Designing a minibinder against TonB

The target is the energy transducer TonB from Caldovatus.

Target sequence: MLVLGPGRAEGAVTRSATPLAQPRFVYPPESERRGEQGTVVLLLHVDAQGQVAEVTLLSSSGYPALDRAAIAAARQWRFRPALRDGRPVGSTVRAPVTFRLQG

Starting binder sequence: HRAYASLLADMLLQFLAEDAVDAAEMYIQRAVEYRDYDRAREVFRVVREQVESATEVDDRQRRRLLRELERLRRRFEADVRRAQQ

This is the structural model for those sequences.
């Protein structure tokens, strides 16, 4: 079930929008040097072709460099689009991106 | 430090149960790549809870998905053991 997905008589969501491949990220070098870590929450607007048509920042990591890196990366991601009754549809996906330094 | 970014397992909670199970391996592989085994185990916990609570699957489908997830978990643990030798 999508976050707002209905189980309705007129059309059921039959596949969620999911990433086609492991998303690539760039950890900003200044953030790495400064020990900056955190979670950026994005709202992705994925179209019926599986492209990210819009990215909205829902929650900041507290570090502008991490936020910008997450947004830039998300614009490049590709999804398998959601299906409703077997037909591709646009959808929204909440994407929490975590930046970690593992020592 | 090993610096990396990844999608949190909580993203999977918004997916249909079968899609969450299908996507789980990708999330686990990312965490294993950076040796963040606690993060990988979190993926298993989150997806198991998603499958157990899903309302769009019947009992037969739920059992099938849980078996698939368990097979993936066993493979992951075997891979971890090999990597630590």
């Amino acid at each position: 079930m999508l976050v707002l997905g209905p189980g309705r008589a007129e059309g059921a969501v039959t596949r969620s929008a999911t990433p086609l491949a492991q998303p690539r990220f760039v950890y900003p070098p200044e953030s790495e040097r400064r020990g900056e870590q955190g979670t950026v929450v994005l709202l992705l607007h994925v179209d019926a072709q599986g492209q990210v048509a819009e990215v909205t920042l829902l929650s900041s990591s507290g570090y502008p460099a991490l936020d910008r890196a997450a947004i830039a990366a998300a614009r490049q991601w590709r999804f398998r689009p959601a299906l409703r009754d077997g037909r591709p549809v646009g959808s929204t996906v909440r994407a929490p991106v975590t930046f970690r330094l593992q020592g | 430090h090993r610096a990396y970014a990844s999608l949190l397992a909580d993203m999977l909670l918004q997916f249909l149960a079968e899609d969450a199970v299908d996507a789980a391996e990708m999330y686990i592989q990312r965490a294993v790549e950076y040796r963040d085994y606690d993060r990988a185990r979190e993926v298993f916990r989150v997806v198991r809870e998603q499958v157990e609570s899903a309302t769009e699957v019947d009992d037969r489908q739920r059992r099938r998905l849980l078996r698939e997830l368990e097979r993936l978990r066993r493979r992951f643990e075997a891979d971890v053991r090999r990597a630590q030798q």

All structures, and all verdicts on whether binding rises, falls or holds, are computed rather than measured.

Design 1. Binder Leu7, which rests on target Pro23, Phe25 and Trp77, changes to Tyr, and Met11, on target Phe79, Ala95 and Pro96, to Ile. With these substitutions, predicted affinity falls sharply. Tyr7 reaches target Ala95 and Val97 but leaves Pro23, while Ile11 loses Phe79 and Pro96. Branched Ile may lack Met's reach, or Tyr's hydroxyl may suit the nonpolar patch poorly.

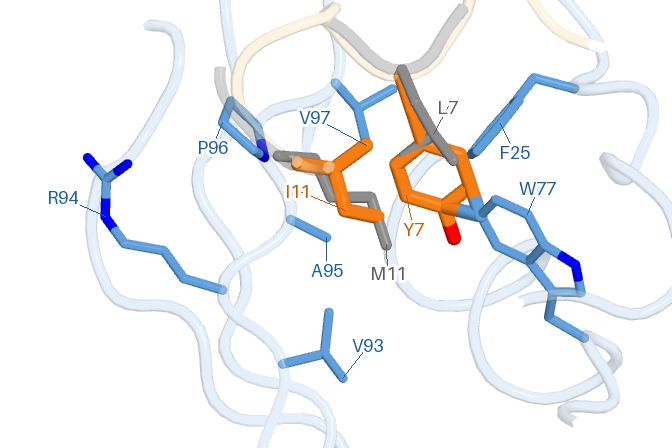
Leu7 to Tyr and Met11 to Ile near target Phe25, Trp77 and Ala95, with old side chains gray, new ones orange and target residues blue. The close-ups each come from a single predicted structure, whose polar contacts are dashed; the discussion ignores those that don't recur across predictions.

Design 2. The binder takes Ser6 to Thr, where its backbone hydrogen-bonds to target Thr98, and Ala31 to Tyr, where it has no steady contact. The pair favors predicted binding and enters the parent sequence. Thr6 keeps the backbone bond and adds a hydrogen bond to target Gln22, while Tyr31 stays clear. Thr's preference for strands may help, though neither substitution is tested alone.

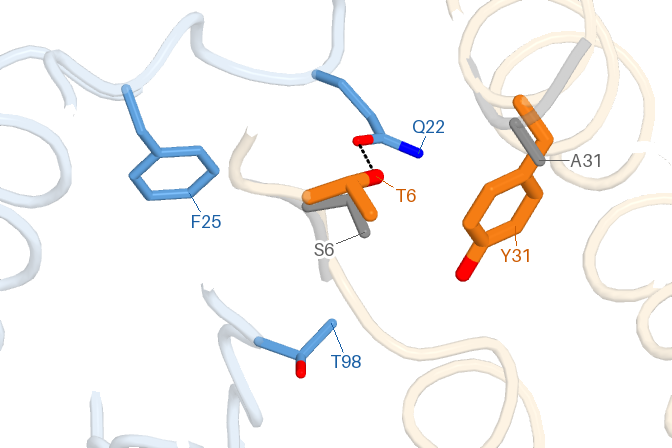
Ser6 to Thr and Ala31 to Tyr, with target Gln22, Phe25 and Thr98.

Design 3. Binder Leu8, lying against target Pro96 and Thr98, becomes Ala, and Thr55, off the interface, becomes Ser. This is expected to improve binding, and both are carried forward. Ala8 retains the packing and backbone bond with Pro96 but leaves Thr98. The binder's Leu7 gains a backbone bond to target Gln22 as Thr6 loses its bond there. Position 8 seems not to need bulk, but the contacts do not clearly explain the gain.

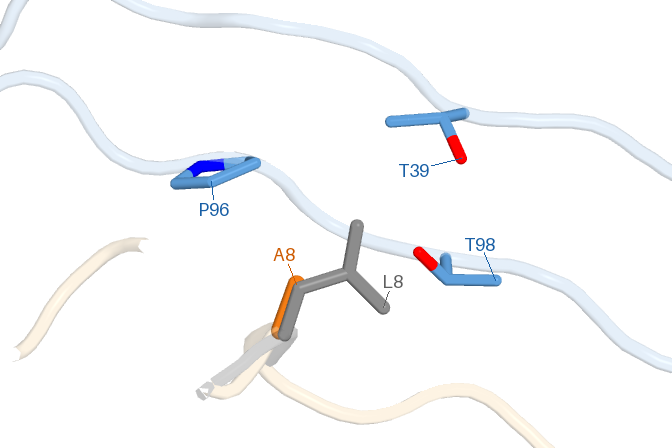
Leu8 to Ala, with target Pro96 and Thr98.

Design 4. Binder Leu16, spanning target Val13, Thr14 and Arg15, changes to Phe, and Tyr34, which only grazes the target, to Asn. Computed affinity drops steeply, so the parent sequence stands. Phe16 preserves Leu's contacts and Asn34 remains peripheral, so local contacts offer little explanation. Farther off, the binder's Leu7 leaves target Phe25, hinting at a shifted fit.

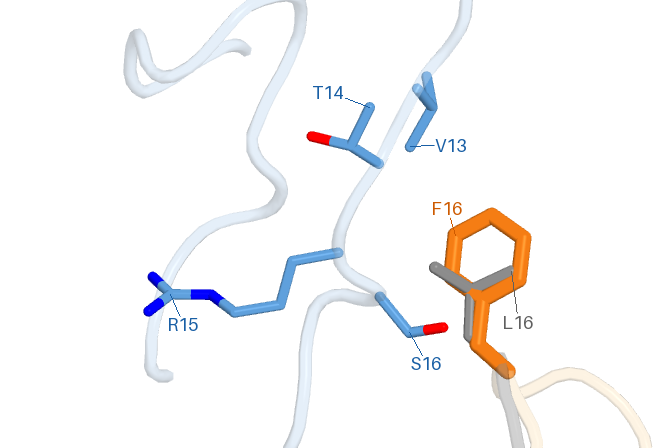
Leu16 to Phe, with target Val13, Thr14, Arg15 and Ser16.

Design 5. In the binder, Leu12 to Phe alters a residue without steady target contact, and Gln14 to Asp alters one that touches target Val93 and Arg94 and bonds to Arg94's backbone. Together they strongly disfavor predicted binding. Asp14 forms a salt bridge with Arg94 but gives up the packing and backbone bond, perhaps a poor trade. Phe12 stays off the target, though it could disturb the binder's fold.

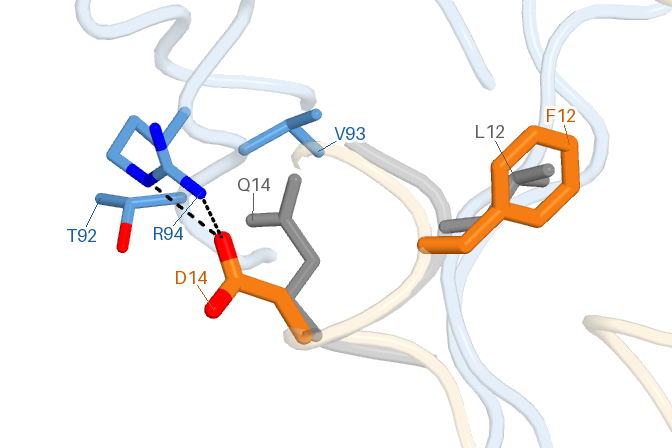
Gln14 to Asp and Leu12 to Phe, with target Val93 and Arg94.

Design 6. Binder Phe15, set against target Ser16, Thr18 and Pro19, becomes Met, and the noncontacting Asp58 becomes Trp. The design is predicted to impair binding. Trp58 finds target Gly5 and Pro6, but Met15 loses Pro19, and salt bridges to target Arg80 and Arg100 disappear. Aromatic rings pack well against proline, which may be what Met cannot reproduce.

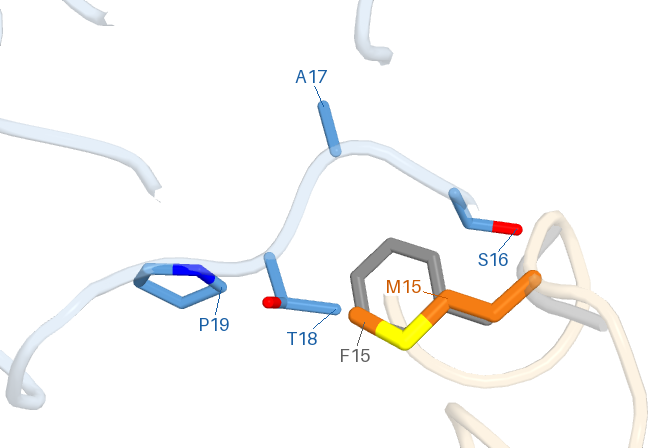
Phe15 to Met, with target Ser16, Thr18 and Pro19.

Design 7. Binder Phe15, still on target Pro19 in the parent sequence, changes to Tyr, and Leu16, on target Val13 through Arg15, to Lys. Modelled affinity falls. Tyr15 also loses Pro19, so a ring alone appears insufficient. Lys16 keeps the backbone bond to target Ser16 but leaves Val13 and Arg15, perhaps because its positive charge is unwelcome beside arginine.

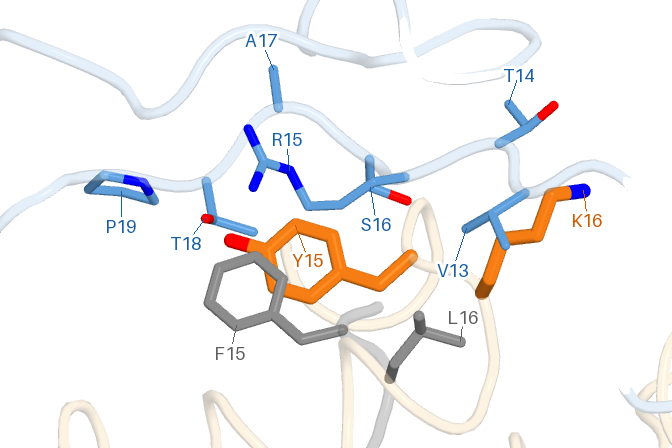
Phe15 to Tyr and Leu16 to Lys, with target Val13, Arg15 and Pro19.

Design 8. The binder's Phe15 to Met returns at the site beside target Pro19, now with Arg30 to His. Arg30 bonds to the backbone of target Gln22 and Pro23 and lies near the like-charged Arg24. The combination disfavors computed binding. His30 touches only Gln22, and Met15 again misses Pro19, a recurring loss that casts suspicion on position 15.

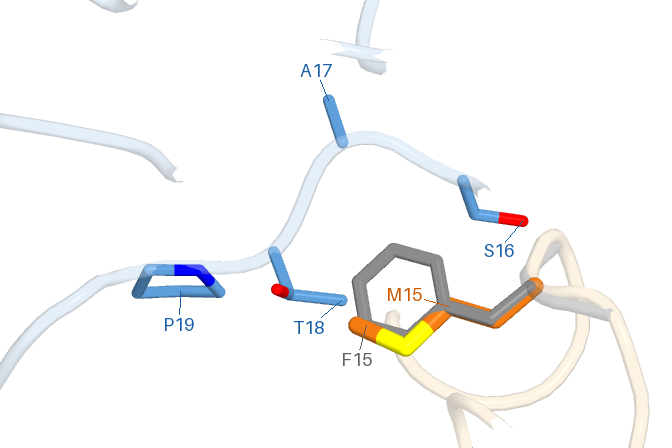
Phe15 to Met, with target Ser16, Ala17, Thr18 and Pro19.

Design 9. Binder Gln14, the partner of target Val93 and Arg94, becomes Tyr, and Tyr27, which brushes target Pro19 and Gln22, becomes Thr. This is expected to impair binding severely. Thr27 stays marginal, and Tyr14 rests on Arg94 without bonding to its backbone. Asp lost that bond too, suggesting that Gln's amide has the length and chemistry to supply it.

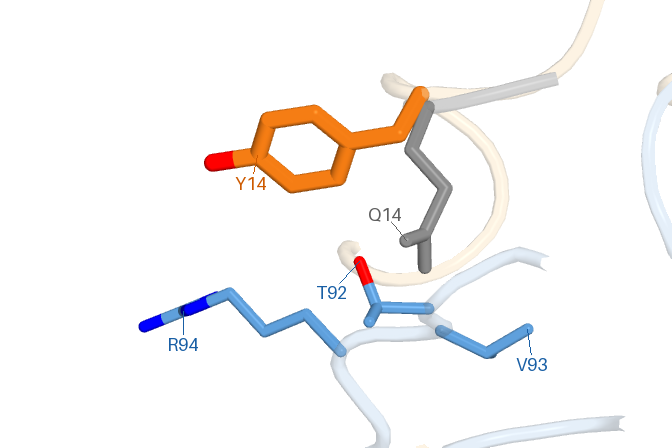
Gln14 to Tyr, with target Thr92, Val93 and Arg94.

Design 10. Binder Asp19, which hydrogen-bonds to target Ser16 and forms a salt bridge with Arg80, changes to Gln. Met26, on target Pro19, Ala21 and Gln22, changes to Trp. Predicted affinity falls a long way. Neutral Gln19 keeps only the backbone part of the bonding to Ser16 and loses the salt bridge, while bulky Trp26 shifts from Pro19 to target Leu20. Either could account for the decline.

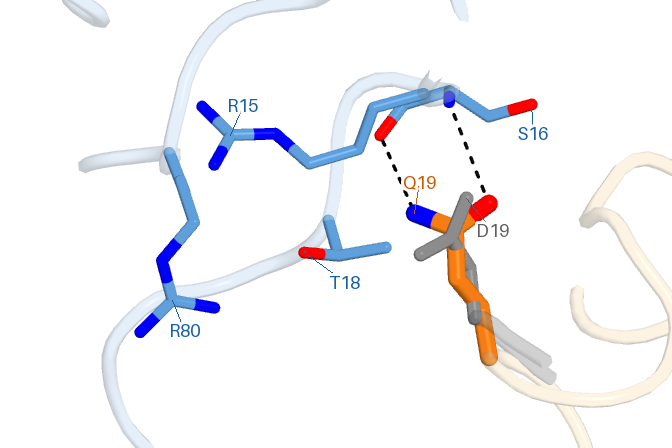
Asp19 to Gln, with target Arg15, Ser16 and Arg80.

Design 11. Binder Arg30, bonded to the backbone of target Gln22 and Pro23, becomes Ala, and Arg39, against target Arg100, becomes Asn. The effect on modelled binding is about neutral, and the parent sequence is retained. Ala30 touches only Gln22, and Asn39 scarcely reaches Arg100. Both arginines sat near positive target residues, so relief from repulsion may offset the lost contacts.

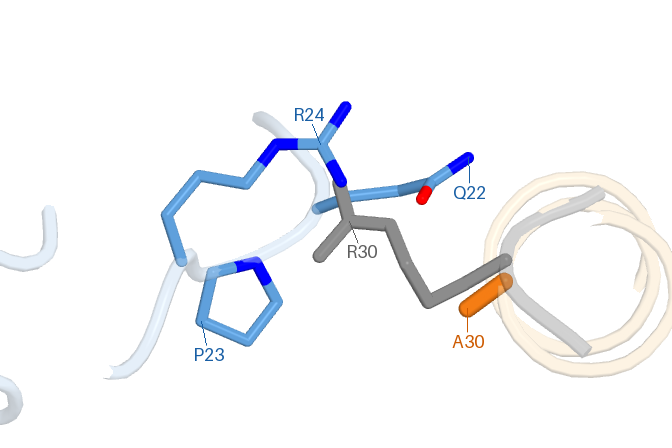
Arg30 to Ala, with target Gln22, Pro23 and Arg24.

Design 12. The binder takes Phe15 to Leu beside target Pro19, and Arg30 to Ser beside target Gln22 through Arg24. These substitutions are predicted to weaken binding greatly. Ser30 keeps only Gln22, as Ala did without evident cost. Leu15 is therefore the likelier cause, since it loses Pro19 just as Met and Tyr did.

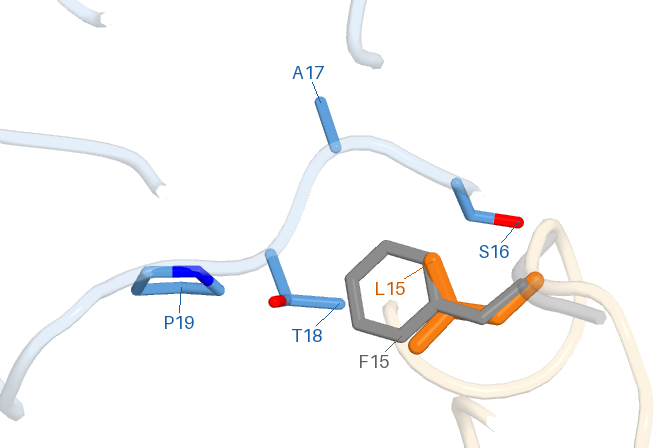
Phe15 to Leu, with target Ser16, Thr18 and Pro19.

Design 13. Binder Tyr4, which lies on target Arg100 and Gln102 and hydrogen-bonds to Arg100, changes to Arg. Glu33, in a salt bridge with target Arg24, changes to Met. Computed affinity plunges. Arg4 keeps the backbone pairing with Arg100, but its side chain now engages only Gln102, and Met33 makes no steady contact. Both substitutions make the binder more positive, which plausibly suits this arginine-rich surface badly.

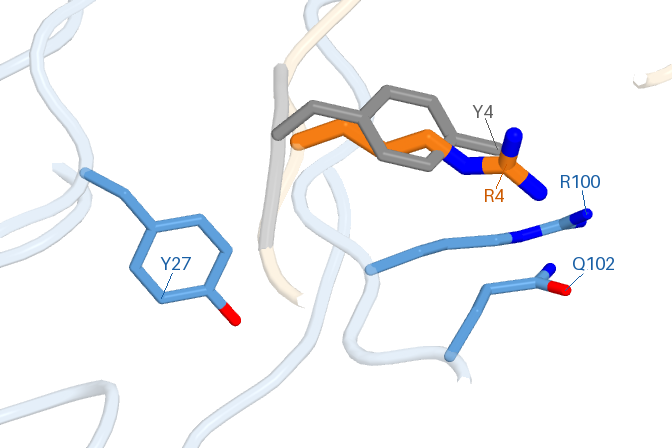
Tyr4 to Arg, with target Tyr27, Arg100 and Gln102.

Design 14. Binder Arg2, paired through its backbone with target Gln102, becomes Thr, and Met11, on target Phe79, Ala95 and Pro96, becomes Phe. The pair heavily disfavors predicted binding. Thr2 preserves the pairing. Phe11 spreads onto target Pro19, Val93 and Arg94 but loses Phe79, as Ile did, and the binder's Phe15 leaves Pro19. The rigid ring may crowd a site that flexible Met fits.

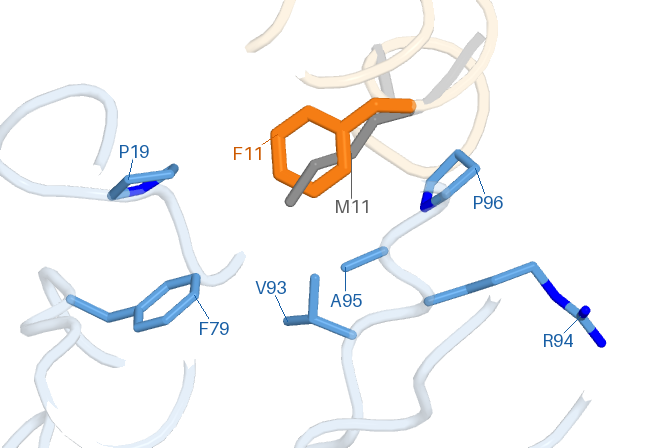
Met11 to Phe, with target Pro19, Phe79, Ala95 and Pro96.

Design 15. Binder Leu7, against target Gln22, Pro23, Phe25 and Trp77, changes to Phe, and Arg30, along target Gln22 through Arg24, to Pro. This is expected to improve binding, and both join the parent sequence. Phe7 leaves Phe25 but adds target Pro19, Ala95 and Val97, and unlike Tyr it keeps Pro23. Fuller nonpolar packing is the likely benefit. Pro30 touches only Gln22, like the other replacements there, but its contribution cannot be separated.

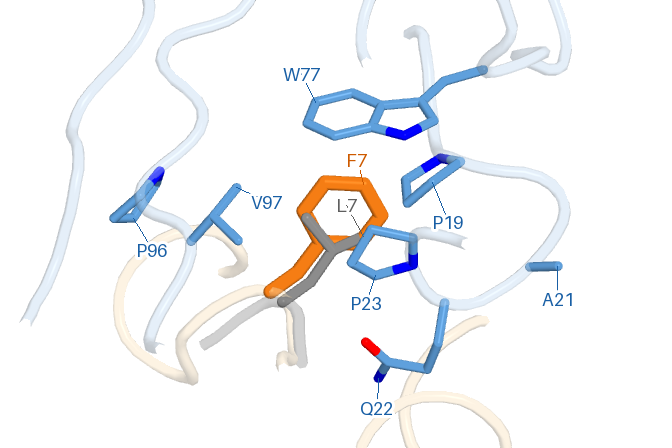
Leu7 to Phe, with target Pro19, Pro23, Trp77 and Val97.

Design 16. Binder Ala5, tucked against target Phe25 and Phe99, becomes Tyr, and Met26, on target Pro19, Ala21 and Gln22, becomes Ser. Modelled affinity falls sharply. Tyr5 keeps both aromatic neighbors and adds bonds to the target backbone at Pro23 and Phe25, but Ser26 loses all steady contact, and the binder's Phe7 leaves Pro19. Ser is probably too short, although Tyr's bulk may also shift the strand.

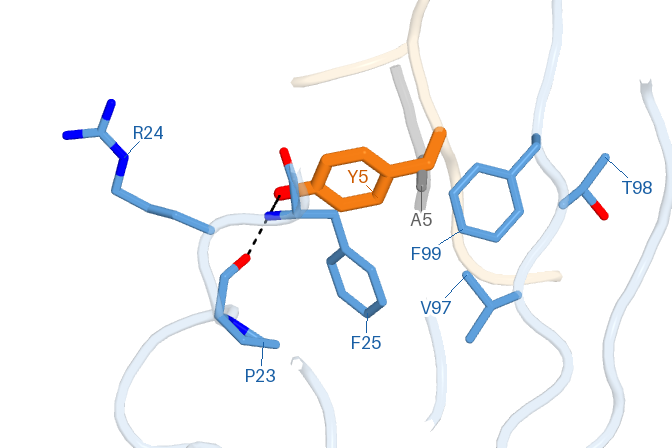
Ala5 to Tyr, with target Pro23, Phe25 and Phe99.

Design 17. Binder Asp19, bonded to target Ser16 and Arg80, changes to Pro, and Asp36, in a salt bridge with target Arg100, to Ser. The design is predicted to impair binding severely. Both new residues only skim the target, both salt bridges vanish, and the binder's Leu16 loses its backbone bond to Ser16. Losing acidic partners for the target's arginines is a likely reason.

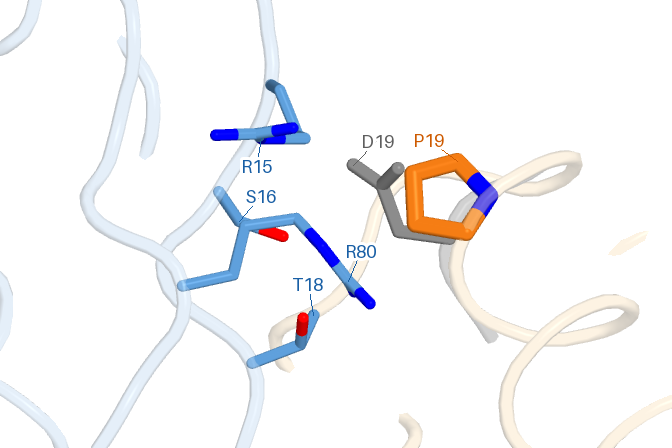
Asp19 to Pro, with target Arg15, Ser16 and Arg80.

The best overall is design 15, with a confidently modelled interface and far better predicted binding than the start. It carries Ser6 to Thr, Leu7 to Phe, Leu8 to Ala, Arg30 to Pro, Ala31 to Tyr and Thr55 to Ser.

Final binder sequence: HRAYATFAADMLLQFLAEDAVDAAEMYIQPYVEYRDYDRAREVFRVVREQVESASEVDDRQRRRLLRELERLRRRFEADVRRAQQ

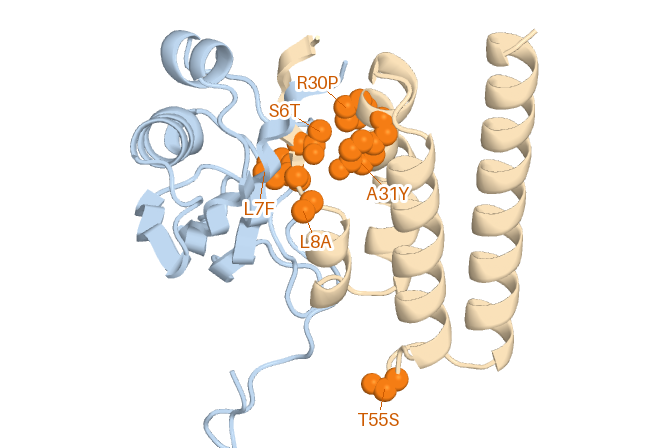
The final complex, with the target pale blue, the binder pale orange and side chains that differ from the start as orange spheres.

The predictions favor a binder whose backbone at positions 2, 4, 6 and 8 pairs with target Gln102, Arg100, Thr98 and Pro96. Along that stretch they favor Tyr4, Thr6, a small Ala8, and Phe7 in the nonpolar patch around target Pro23, Trp77 and Val97. They also favor a flexible Met11 reaching target Phe79, Phe15 and Met26 on target Pro19, and a nonpolar Leu16 beside target Val13.

Among the binder's polar residues, they favor Gln14 bonding to the backbone of target Arg94, and acidic side chains at 19, 33 and 36 near target Arg80, Arg24 and Arg100, although Glu33's salt bridge is absent from the final model. The binder's arginines at 30 and 39 appear dispensable.

Because substitutions came in pairs, these preferences are inferences. The predictions argue against replacing binder Phe15 or Asp19, adding positive charge near the target's arginines, and gaining new contacts at the expense of those that seem to anchor the interface.